# Nanobody mutations against plant 7,8-dihydroneopterin aldolase

The target is 7,8-dihydroneopterin aldolase from green plants, an enzyme of folate biosynthesis. The binder is a nanobody (VHH), numbered sequentially along its chain rather than by an antibody scheme.

Target sequence: MAGEEEAAVAWRGDKLILRGLRFHGTHGVKPEEKKLGQKFVVDVDAWMDLAAAGESDDISDTVSYTDIYRIAKSVVEGDSHNLLESVAQSIANLTLLKHPEISAVRVKVEKPHVAVQGVLDGLGVEIFRQRKA

Starting nanobody: QVQLVESGGGLVQAGGSLRLSCAASGFTFSKYSMHWYRQAPGKEREWVAAIAPSGDLTHYADSVKGRFTISRDNAKNTVYLQMNSLKPEDTAVYYCNVEIPLRGGRSKKYWGQGTQVTVSA

Backbone model:
């Protein structure tokens, strides 16, 4: 519907983009996953106003990509979560916590090498979180 | 007006502890995350820790993780930084910070005057 389409477009404004962040983590409910771990792939979009940084060319007017990367790394390489939803939520929560300039985040977390019944290239979740008023 | 007042700094020997406090006024304290930063002489100001409005989520710089604990008391409009196992490299002026969103997607950062922490070898 038009309202839903417009809401999705409203979150296509300025954003920081991180793609293909690969980390080793122990997330999952299976003992093998917790003990041996596996590779996870993370994407992050972080919405914030980039106009000031674009005009000033000053790193103090933006949020460092490296800092968002470190948040994702700390969560994926940190304590084991049972669910990918929890991993994604933690990355979103910490990104919004540390960077008040960021109004919304989209976080995708995948297990690209998961073997389940059937043939798959990978499994994952993608979530969207806005800063609460 | 927004006001942040840090206290609790001082001189301590390495391995010691200090607890910093930041009293906040002039805004709805419980609505916003609170941060601690520090600045050593001749260095840029660096982020130390953050705490969510409700206090249920915290995050720390790698250099202080496991040694420092941020907490808040929303009834007293106060944020704390418990600093344990202090090292000489923790010597700095510590600043309390809040960043309040403005209309239009921008935000404004407010700082206290800071409190000096000196850790002797």

The site centers on a target helix carrying N93, L94, L97 and K98, and the adjoining loop with P100 and E101. Every structure and outcome here is computed, with nothing measured in a lab. Each variant builds on the best design so far and is compared with it.

## H35F and H59V

The H35F/H59V mutant is predicted to bind far less avidly than the starting design. Originally, H35 in CDR1 rests against target K98, and H59 in CDR2 against target L94. The variant has no reliable pose. Both mutations remove hydrogen-bonding capacity, and valine also shortens the reach, but their effects cannot be separated. Neither is kept.

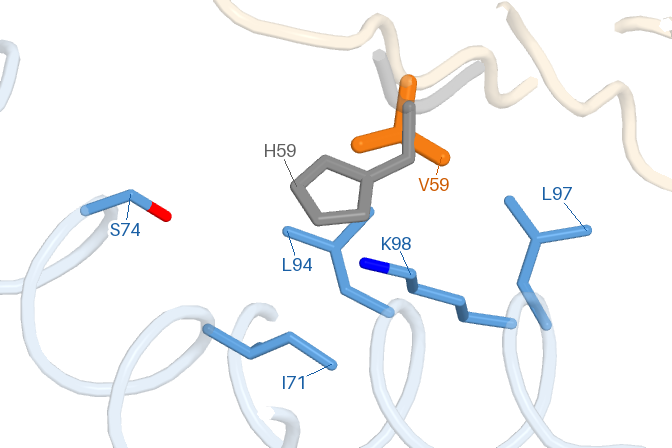
H59V near target L94, L97 and K98, with the old side chain gray, the new one orange and target residues blue. In every panel, a dashed line is a polar contact in that particular model; the text follows the consensus of the predictions, so the two can differ.

## H35Y and I51L

In the H35Y/I51L variant, the binder's modelled hold is much weaker. Tyrosine puts a larger ring where H35 meets target K98, while leucine changes the branching of a CDR2 residue that only grazes target L97. The model cannot place this variant with confidence, and either change could be responsible. Both are dropped.

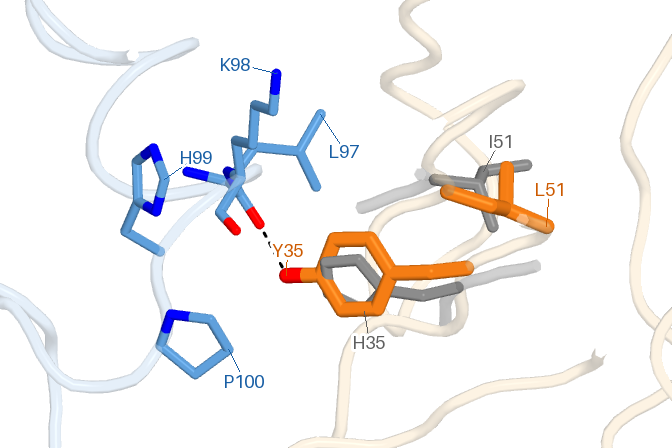
H35Y and I51L beside target L97, K98, H99 and P100.

## P101Y

Flag on P101Y: a large predicted affinity loss. P101 in CDR3 has no consistent target contact, and the mutant finds no dependable pose, so contacts do not explain the result. Proline restricts the backbone, and replacing it may alter the loop's shape in this setting. The starting design stays.

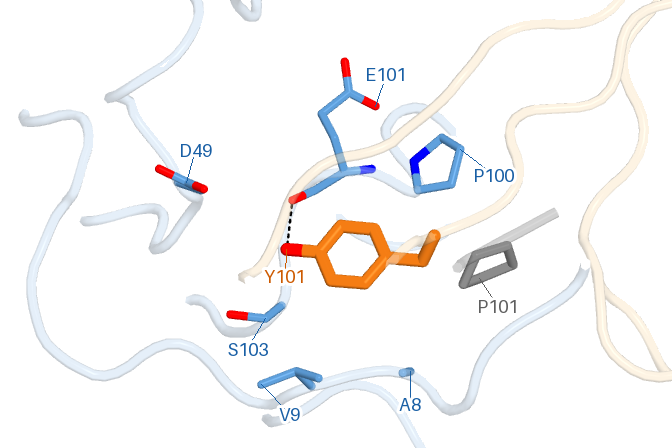
P101Y with target A8, D49, P100 and E101.

## A50T and K109D

The A50T/K109D variant is expected to bind far worse. A50 in CDR2 sits against target L97, where a branched, polar threonine may fit poorly. K109D reverses a CDR3 charge that only brushes target E101. With no trustworthy pose and both changes made together, the cause stays open. Neither is carried forward.

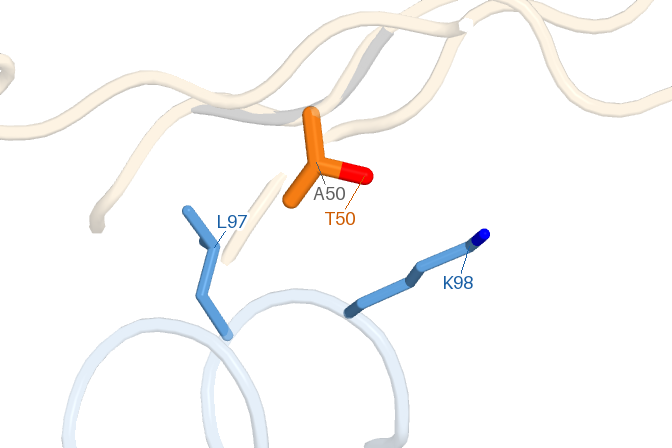
A50T near target L97 and K98, with the variant laid onto the earlier design's pose.

## S33N and I51T

Predicted binding under S33N/I51T is severely impaired. S33 in CDR1 lightly touches target L97 and P100, and binder I51 skims L97. Asparagine adds polar bulk near these nonpolar residues, while threonine may weaken the packing that supports CDR2. No convincing pose emerges to test either idea, and both are discarded.

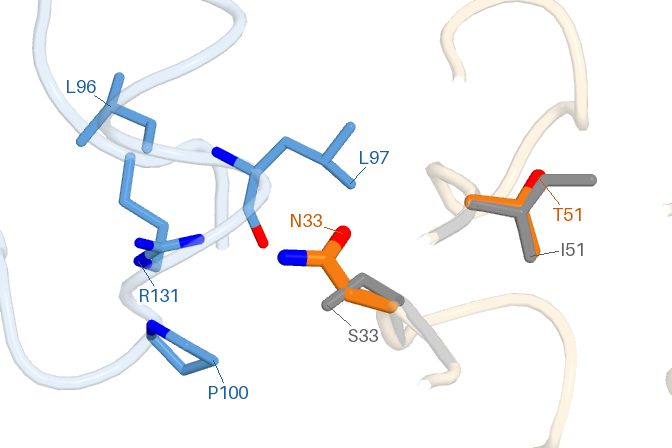
S33N and I51T near target L96, L97 and P100, with the variant overlaid on the earlier design's pose.

## A50L

The A50L mutant is predicted to bind less avidly than the starting design. The binder's alanine methyl meets target L97, whereas the leucine variant has no well-defined pose. Leucine is also nonpolar, so size is the likelier problem, a reading consistent with A50T/K109D. Alanine stays.

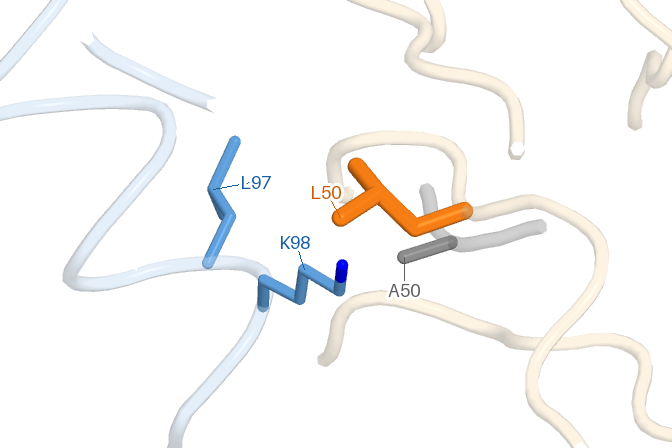
A50L next to target L97 and K98.

## L57I and E99R

In the L57I/E99R variant, the computed hold is stronger. In CDR2, L57 lies across target N93, L94 and L97, while I57 keeps only N93. In CDR3, E99 rests on target P100 but brings its negative charge close to target E101. R99 keeps the P100 contact and hydrogen-bonds to target H99 and the backbone of target K98.

The pose shifts: binder S33 settles on target L97, binder H35 hydrogen-bonds to that residue's backbone, and framework W47 reaches target L94. Relief of charge repulsion is a plausible cause, although neither mutation is tested alone. Both enter the best design so far.

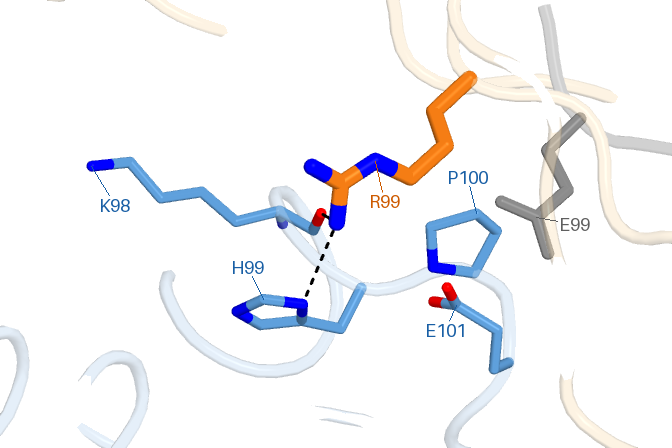
E99R beside target K98, H99, P100 and E101.

## G105F

Flag on G105F: a predicted drop in affinity. G105 in CDR3 lies loosely against target M48, D49, D61, T62 and E101. Phenylalanine packs against D49 instead, and framework D62 gains a hydrogen bond to the backbone of target D79. Despite these contacts, a bulky hydrophobic ring probably suits this acidic patch less well than flexible glycine, which is retained.

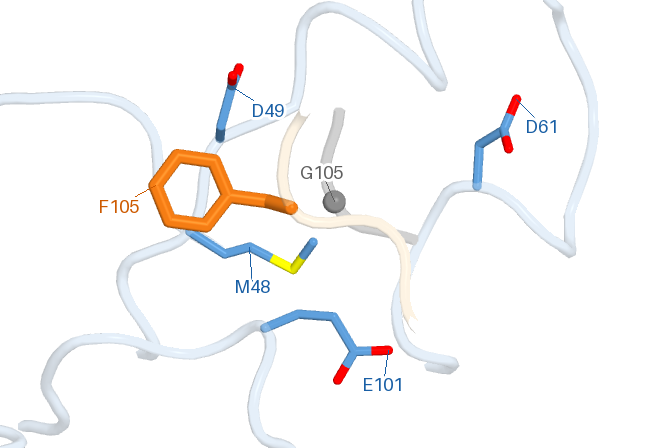
G105F among target M48, D49, D61 and E101.

## R106Y

The R106Y variant probably binds worse, by prediction. R106 in CDR3 forms a salt bridge with target D61. Tyrosine contacts target A52, D61 and T62 but cannot pair charges, and the bridge between binder D56 and target K132 also disappears. Broader packing apparently does not repay the lost ionic interactions, so arginine stays.

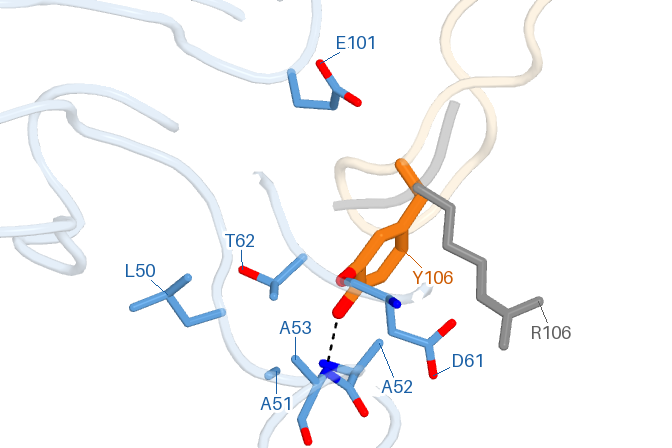
R106Y near target A52, D61, T62 and E101.

## S33P and G104D

Modelled binding under S33P/G104D is greatly impaired. Binder S33 now rests on target L97, and proline could distort the backbone there. G104 in CDR3 passes close to target D49, A52 and D61, where another carboxylate could be repelled. The variant lacks a credible pose, and neither mutation can be singled out. Both are left behind.

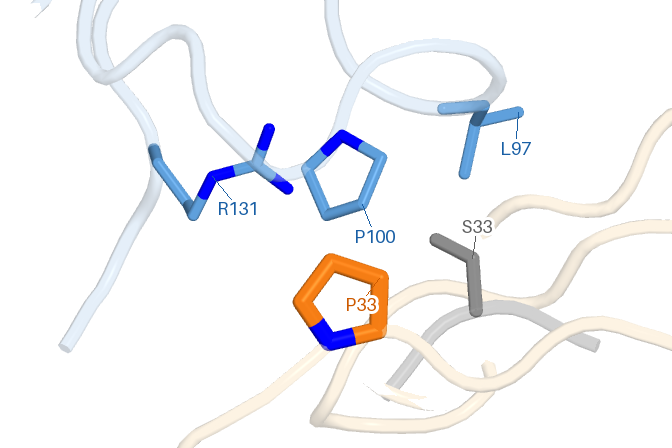
S33P with target L97, P100 and R131.

## H35Y and K109E

The H35Y/K109E mutant is expected to bind more avidly than the best design so far. Y35 keeps the hydrogen bond to the backbone of target L97 but gives up histidine's packing on target K98. Binder position 109 has no lasting contact as lysine or glutamate.

The pose moves toward CDR3 contacts: binder G104 forms a backbone hydrogen bond with target A52, and binder R106 packs there too. Meanwhile, binder S33, W47 and H59 lose their packing on target L97, L94 and S90, respectively. This trade does not reveal which mutation helps. Both are carried forward.

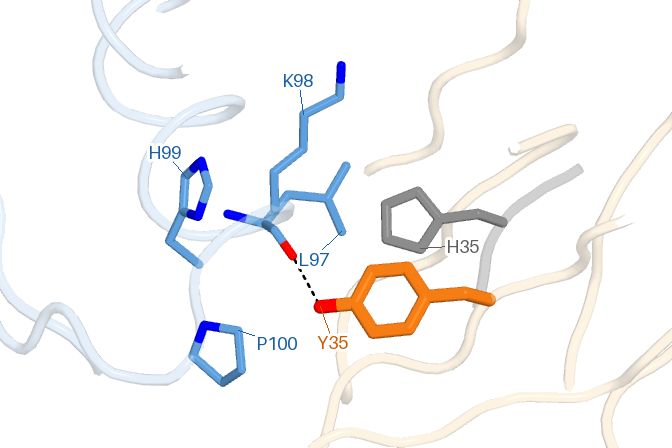
H35Y beside target L97, K98, H99 and P100.

## P101Y alongside Y35

With P101Y added to this design, the predicted hold is far weaker. Binder P101 now lies against target P100, and the tyrosine variant has no reliable pose. The larger ring may not fit the current arrangement, though the contacts cannot show why. Proline remains.

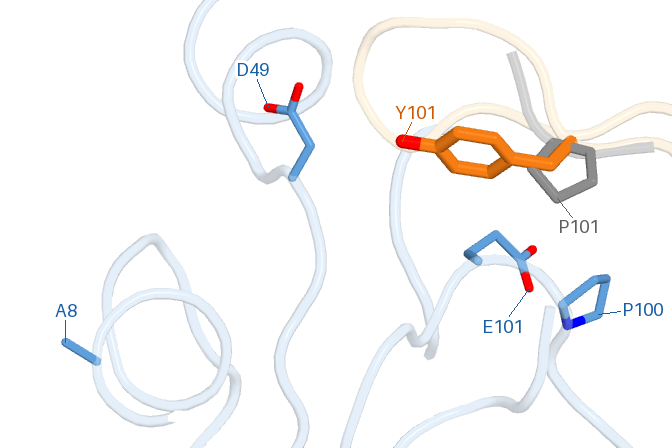
P101Y near target A8, D49, P100 and E101.

## L102R

Flag on L102R: predicted affinity is about unchanged. Neither leucine nor arginine at this CDR3 position touches the target consistently. A positive charge presumably offers little without a partner to engage, and L102 is kept.

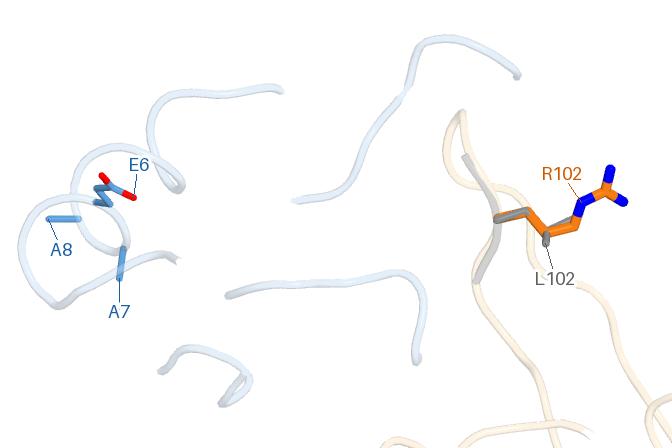
L102R with target E6, A7 and A8.

## Y35H

The Y35H variant is predicted to bind better. The restored histidine keeps the hydrogen bond to the backbone of target L97 and also packs against L97 and K98. The pose shifts again, recovering the helix contacts of binder S33, W47 and H59, while binder G104 and R106 lose their grip on target A52. The smaller ring appears to seat better against the helix.

This becomes the best design so far. It differs from the L57I/E99R design only by K109E, which suggests that K109E drives the earlier paired gain. Direct contacts do not explain that benefit.

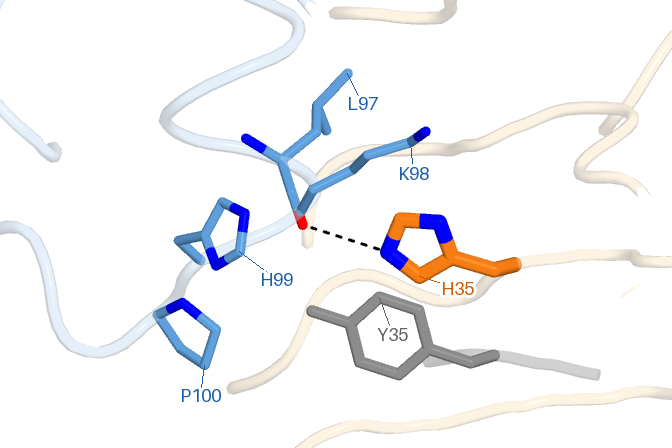
Y35H against target L97, K98, H99 and P100.

## P101Y alongside H35

Computed binding under P101Y is improved. Where proline meets only target P100, tyrosine covers P100 and E101. Further along CDR3, G105 gains backbone hydrogen bonds with target D61 and T62, and R106 adds a salt bridge to target D58. The mutation is kept.

The same mutation fares far worse in the starting design and alongside Y35. The latter differs from this variant only at binder position 35, so the ring's benefit likely depends on how the rest of the nanobody sits.

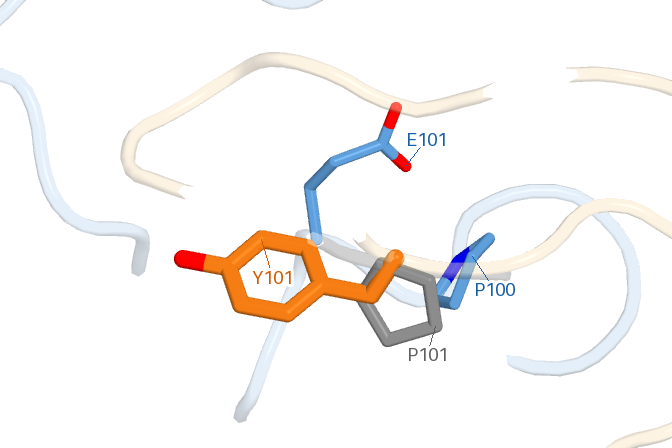
P101Y beside target P100 and E101.

## G104Y

The G104Y mutant is expected to bind less avidly than the best design so far. Binder G104 only skirts target D49 and A52. Tyrosine packs on A52, but binder G105 loses its backbone bonds to target D61 and T62, and binder R106 its bridge to target D58. The added bulk probably displaces the loop, so glycine stays.

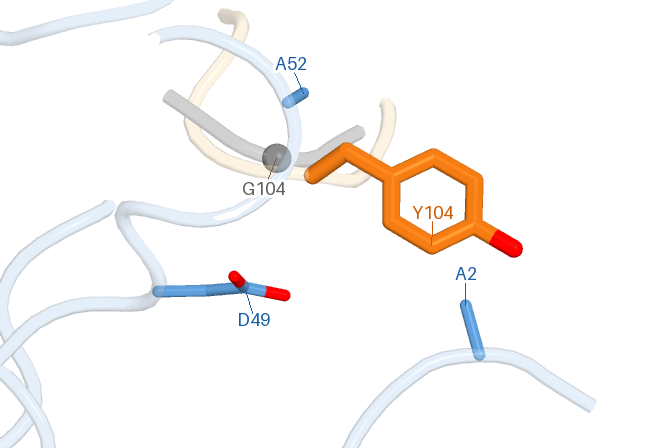
G104Y with target A2, D49 and A52.

## Best design and what the target wants

The best design overall carries L57I, E99R, P101Y and K109E. It has a confidently modelled interface and is predicted to bind far better than the starting nanobody.

Final nanobody: QVQLVESGGGLVQAGGSLRLSCAASGFTFSKYSMHWYRQAPGKEREWVAAIAPSGDITHYADSVKGRFTISRDNAKNTVYLQMNSLKPEDTAVYYCNVRIYLRGGRSKEYWGQGTQVTVSA

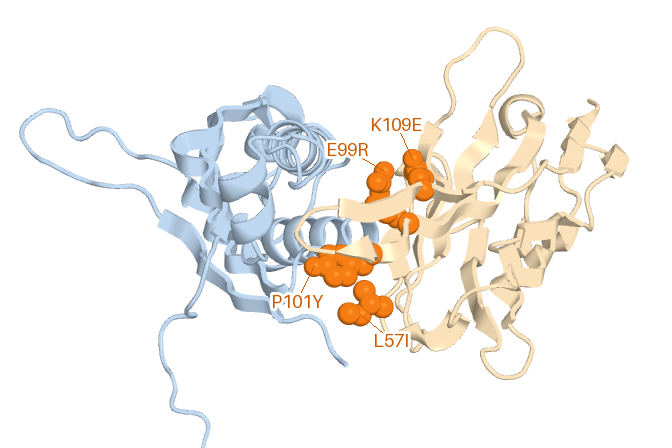
The final complex, with the target pale blue, the binder pale orange and side chains that differ from the start as orange spheres.

At the target helix, the predictions favor a close fit around L97: small binder residues S33 and A50, plus H35 to bond with its backbone and pack on K98. Binder W47, I57 and H59 cover the rest of this helix face, from S90 to K98. Binder D56 pairs with target K132.

Over target P100 and E101, the preferred combination is binder R99 and Y101, with tyrosine favored only when H35, I57, R99 and E109 accompany it. The acidic target loop from D58 to T62 suits glycines at binder positions 104 and 105, which let the backbone approach, followed by R106 for salt bridges. Binder E109 appears to help indirectly, while position 102 tolerates leucine or arginine.

The predictions argue against bulk at binder position 50, aromatic rings at 104 to 106 and, more tentatively, a negative charge at 99. A new packing contact tends not to pay here when it costs backbone hydrogen bonds or salt bridges.